Reading substitutions in a minibinder against a YdhG-like protein

The starting design was a helical minibinder of 89 residues, modelled against a YdhG-like domain-containing protein from Micrococcales. All structures and binding effects described here were computed, so however plausible they seem, none has been measured.

Target sequence: MVEAGASQTDVDHFVAALAQGWQREACARLLTDTRATPGLAEHLKWGQPYFSHAGAAVTKWFCANDWVNVYFFRGRELPDPALLFASSNNERMLTVKVTADLDLDRRAFRELVRAAAALAGRTSAAN

Starting binder sequence: MTLEESKKKHIEAAAEVIKKNPNLSDDKKLGLALFYSEIFGFDYEEFKKNFGPYFPNMSREEIEKRAKKLAKKMDLEELDKLKDKYNKQ

The binder lay across the target's strands and the loops beside them. Its first and fifth helices flanked target W46, while binder F35, Y36, I39 and L76 covered a hydrophobic patch formed by target F62, Y71, F73 and M93. The end of its fourth helix and the following loop ran along target N89, N90 and E91, largely through backbone hydrogen bonds. Each mutant was built from the best design at the time, called the current lead, and compared with it. Substitutions always refer to the binder.

The first mutant combined I39V and D80E. In the second helix, I39 had rested against target F62 and Y71, with a backbone hydrogen bond to target W67. In the fifth, D80 had formed a salt bridge with target K60. The pair was predicted to boost binding, and this mutant became the current lead. V39 and E80 preserved those interactions, while binder Q89 gained contact with target W46 and binder K68 lost its backbone bond to target N89. Valine is one carbon smaller than isoleucine and glutamate one longer than aspartate, so the fit may have been finely adjusted, but neither substitution could be credited separately.

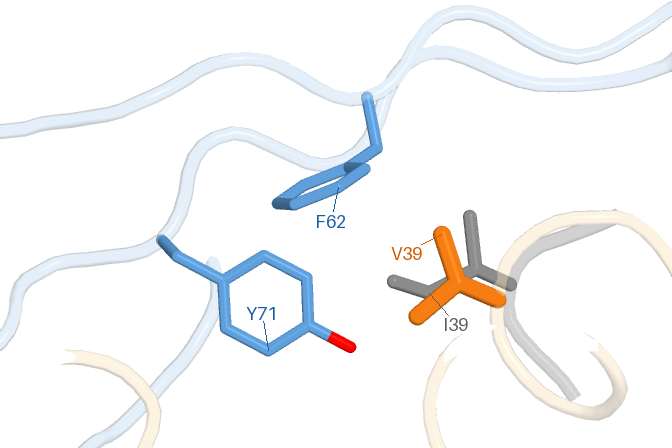
I39V beside target F62 and Y71, with the old side chain gray, the new one orange and target residues blue, as in all the close-ups. Here and below, any dashes link polar atoms that lie close in one sampled model; the description keeps to bonds found in a majority of the models.

Next came L3Y with E38D. L3, in the first helix, had leaned on target C63 and A64, whereas E38, in the second, had only grazed target W67. The result was a predicted loss, and neither was kept. Y3 retained the leucine's contacts and reached target N65, hydrogen bonding to its backbone, while D38 remained marginal. Small gains appeared elsewhere too, including a hydrogen bond from binder D84 to target W46. The contacts did not explain the loss, a reminder that more interactions need not make a better design.

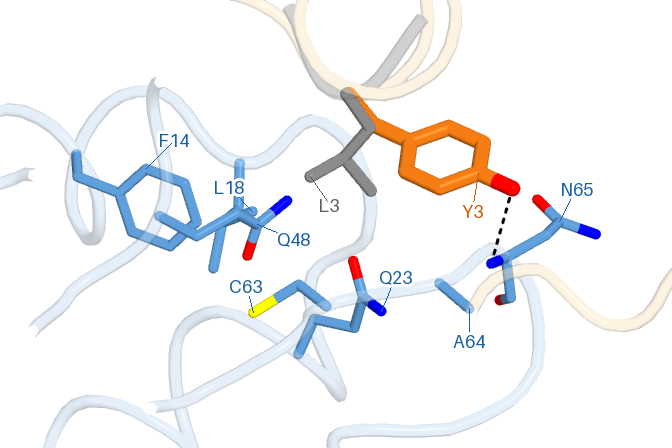
L3Y near target C63, A64 and N65.

Y36N replaced a second-helix tyrosine that had touched target F62. It was predicted to be neutral, and the current lead stayed in place. N36 made no lasting contact with the target, so the aromatic ring appeared dispensable, perhaps because binder F35, V39 and L76 already covered that patch.

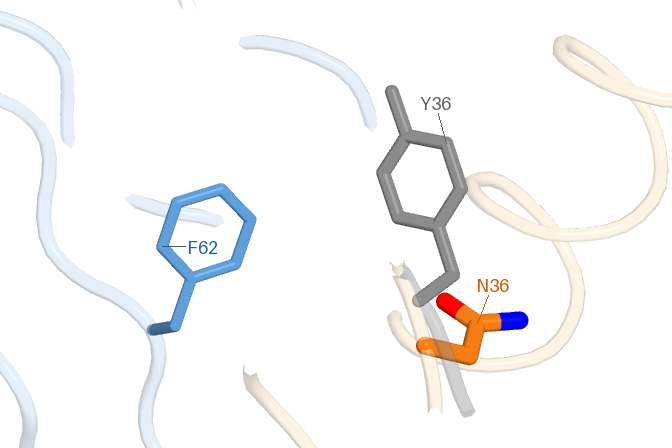
Y36N beside target F62.

L3Y was then tested alone, again replacing the leucine that lay against target C63 and A64. It was predicted to diminish binding and was set aside. Y3 added contact with target N65 and binder D84 bonded to target W46, but binder K9 lost touch with that tryptophan. The tyrosine was therefore unfavorable even without E38D. Its larger, rigid ring may have fitted less comfortably than leucine and nudged the first helix.

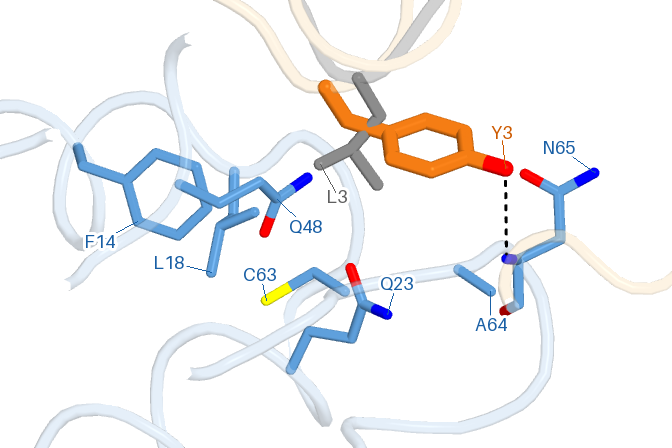
L3Y with target Q48, C63, A64 and N65.

L3D put an acidic side chain at the same site next to target C63 and A64. The predicted loss was large, and the mutant was discarded. It could not be placed reliably on the target, leaving no contacts to interpret. Aspartate is short and costly to strip of water, so together with the tyrosine result, this suggested a preference for a medium-sized nonpolar side chain.

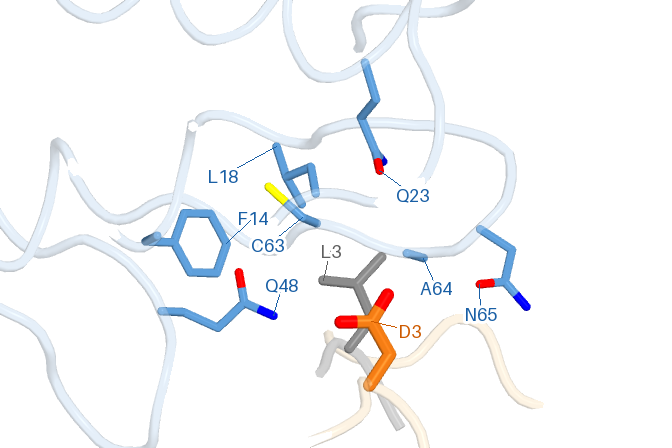
L3D, laid onto the earlier design's pose, near target C63 and A64.

V39W altered the valine that sat against target F62 and Y71 and bonded through its backbone to target W67. This substitution was predicted to be deleterious, so valine stayed. W39 held on to target F62 and the backbone bond but no longer met target Y71. The indole was probably too bulky to settle against both rings, as valine and isoleucine had done.

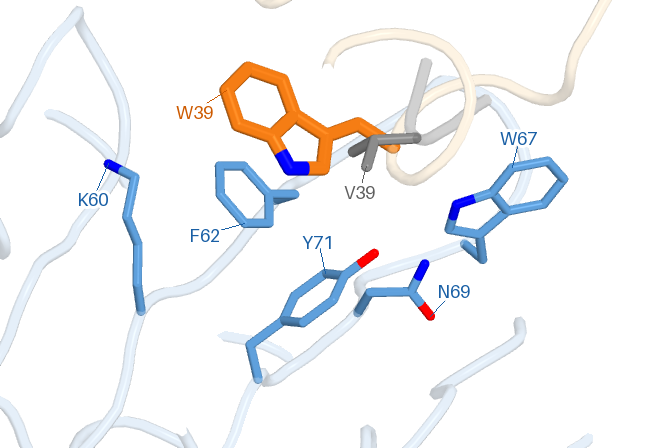
V39W among target F62, W67 and Y71.

Another mutant paired K9R with M74T. K9 had lain along target W46. M74, in the loop between the fourth and fifth helices, had touched target M93 and made a backbone hydrogen bond to target N90. Together they were predicted to diminish binding sharply and were not carried forward. The binder adopted a different pose, with R9 making no consistent contact and T74 just brushing target L44. Threonine may have offered too little nonpolar surface to target M93, but the arginine could also have been responsible.

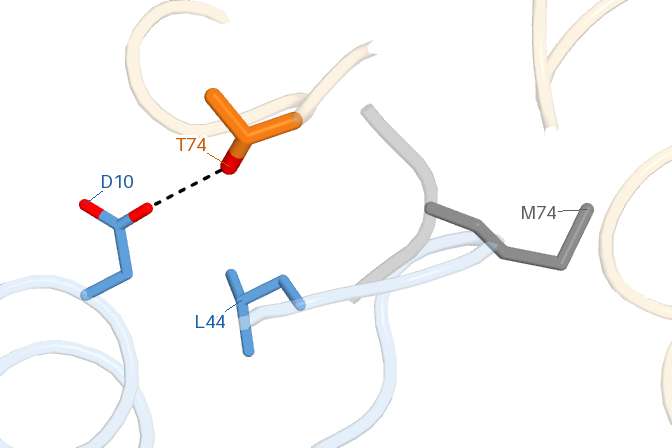
M74T near target D10 and L44, with the old binder laid onto the new pose.

F35L and V39R both changed the second helix. F35 had contacted target F62, Y71 and M93, and V39 had shared the two aromatic partners. A large predicted loss followed, and the current lead was unchanged. No trustworthy binding pose emerged. Arginine would bring a long, charged side chain into a hydrophobic patch, and leucine would cover less of it than phenylalanine. Either or both could have done the damage.

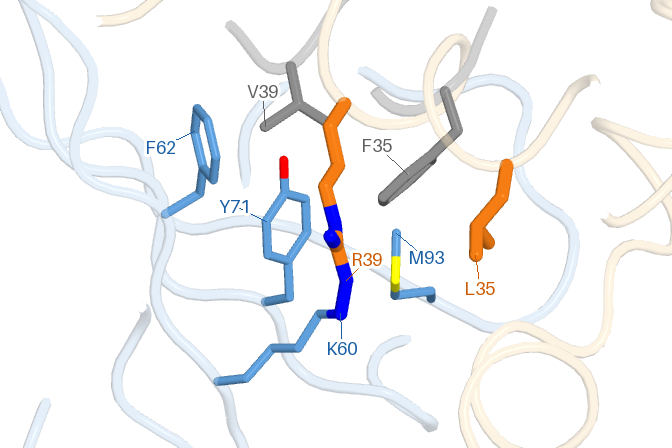
F35L and V39R with target K60, F62, Y71 and M93.

E80S exchanged the glutamate that formed a salt bridge with target K60 for a small, uncharged residue. It was predicted to be strongly deleterious and was dropped. The modelled placement became uncertain. Both aspartate and glutamate had paired with this lysine, so the missing negative charge was a likely cause.

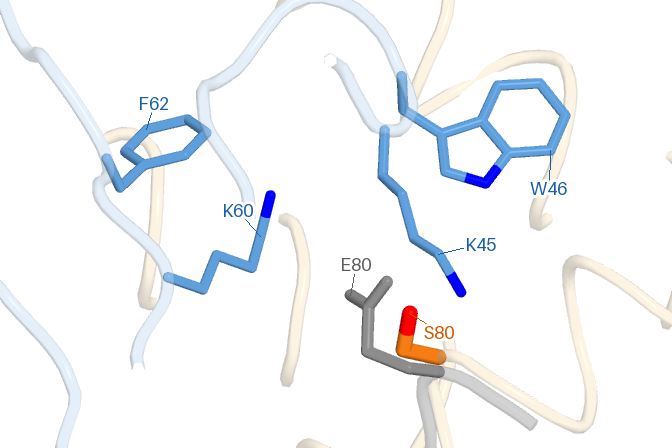
E80S near target K45, W46 and K60.

S6F was tried together with E77Q. S6, in the first helix, had nestled against target G47, hydrogen bonding to the backbone of target W46 and G47 and to target Q48. E77, in the fifth, had touched target F73 and formed a salt bridge with target R92. The combination gave a large predicted loss and was rejected, with no dependable pose to inspect. Phenylalanine lacks serine's hydroxyl and would probably crowd the target loop, while glutamine removes a charge. Their separate effects remained unknown.

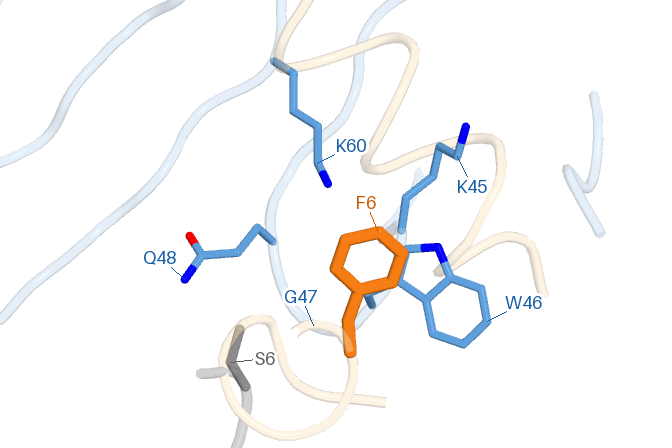
S6F, laid onto the earlier design's pose, beside target W46, G47 and Q48.

M74I changed only the loop methionine that touched target M93 and made a backbone bond to target N90. It was predicted to be beneficial, and the mutant became the current lead. I74 maintained both interactions. Binder K68 recovered its backbone bond to target N89, and binder L76 regained contact with target K60. Isoleucine is hydrophobic like methionine but less flexible, so it may have steadied the loop. Branching alone seemed an incomplete explanation, since threonine is also branched, although it had been tested only with K9R.

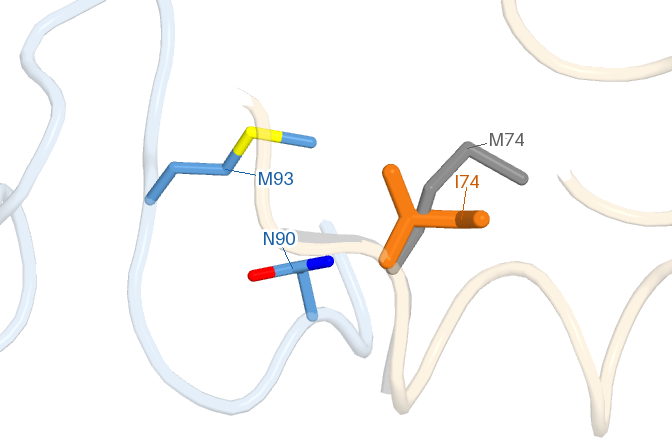
M74I beside target N90 and M93.

D75E lengthened the neighboring loop residue, which had formed a salt bridge with target R92. Binding was predicted to diminish greatly, so aspartate was retained. The mutant had no well-defined position on the target. Because the charge was unchanged, the result suggested that this site depended on aspartate's shorter reach or on its effect on loop shape.

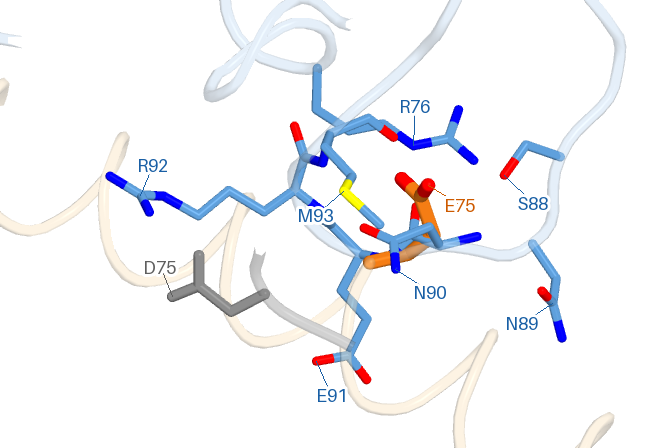
D75E, laid onto the earlier design's pose, near target N90, E91 and R92.

K72Q and D75S were then combined. K72, in the fourth helix, had contacted target N89 and E91 and shared a backbone-to-backbone hydrogen bond with the latter, while D75 had paired with target R92. Here the predicted loss was large, and both were left behind. Q72 reproduced the lysine's contacts, but S75 had no stable partner, and binder E77 also lost its salt bridge to target R92. This pointed toward position 75 without isolating it. Read alongside D75E, it suggested that both charge and length mattered there.

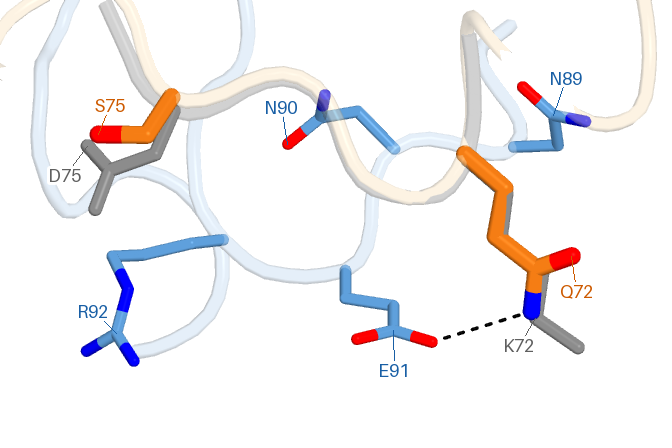
K72Q and D75S along target N89, N90, E91 and R92.

A71S added a hydroxyl to a fourth-helix alanine whose backbone bonded to target N90. The substitution was predicted to diminish binding and was not adopted. S71 kept that bond and added one to target N89, so the contacts alone did not account for the outcome. The new bond may not have repaid the cost of desolvating the hydroxyl, and serine also favors helices less than alanine does.

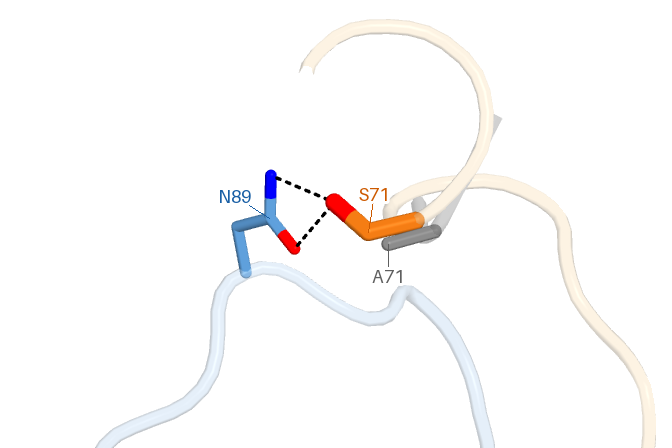
A71S next to target N89.

L3Y was revisited in the lead carrying I74, where L3 touched only target C63. This time it was predicted to be strongly deleterious, and leucine remained. Y3 spread across target C63, A64 and N65, while the distant salt bridge between binder E77 and target R92 disappeared. As before, the larger ring may have shifted how the binder sat, although the reason for the greater penalty was unclear.

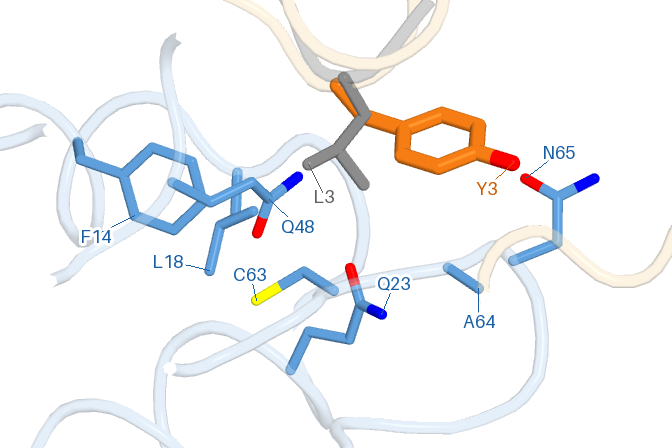
L3Y against target C63, A64 and N65.

H10N replaced a well-connected histidine in the first helix. H10 had touched target W46, Q48 and F62, and had hydrogen bonded to target K60 and the backbone of target W46. The outcome was a predicted gain, making this mutant the current lead. N10 kept only the bond to the backbone of target W46. Binder F35 also lost contact with target F62, and binder E77 lost its salt bridge to target R92. These losses offered no explanation for the gain, though a smaller amide might have supplied the useful hydrogen bond with less crowding.

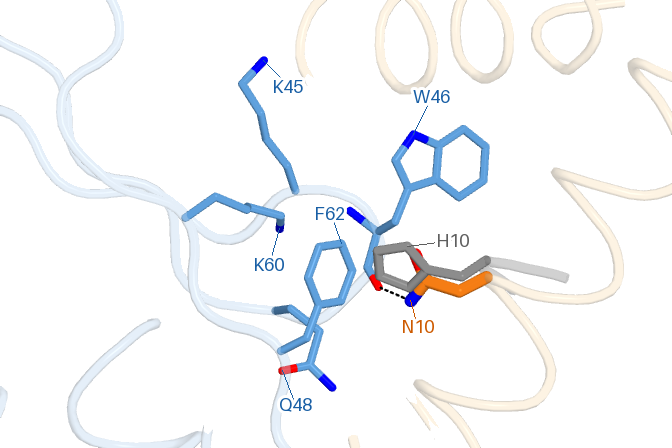
H10N among target W46, Q48, K60 and F62.

That mutant was the best design overall, carrying H10N, I39V, M74I and D80E. It had a confidently modelled interface and showed a large predicted gain in binding over the starting design.

Final binder sequence: MTLEESKKKNIEAAAEVIKKNPNLSDDKKLGLALFYSEVFGFDYEEFKKNFGPYFPNMSREEIEKRAKKLAKKIDLEELEKLKDKYNKQ

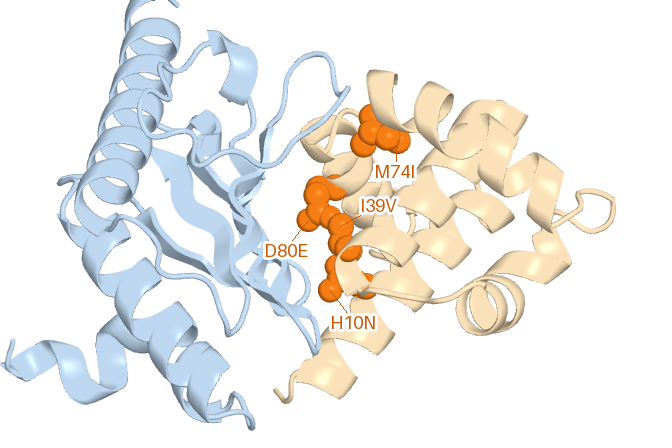
The final complex, with the target pale blue, the binder pale orange and the side chains that differ from the start shown as orange spheres.

For this target, the predictions favored a closely fitted nonpolar core over target F62, Y71, F73 and M93, supplied by binder F35, a compact aliphatic residue at 39, isoleucine at 74 and the untested L76. The ring at binder position 36 was optional. Near target C63 and A64, they favored leucine at position 3. Along the target loop containing W46 and G47, the best design used small polar side chains, S6 and N10, to bond with the backbone, with binder K9, A13, K83 and N87 surrounding the tryptophan.

At the polar edges, the predictions favored alanine at binder position 71, aspartate specifically at 75 to meet target R92, and an acid at 80 near target K60, although that last salt bridge was not evident in the final model. They argued against bulky aromatics at 3 and 39, an acid at 3 and, less certainly, a charge at 39, a large residue at 6 or a polar one at 74. Side chains that suited the size and chemistry of their site generally fared better than those that simply added contacts.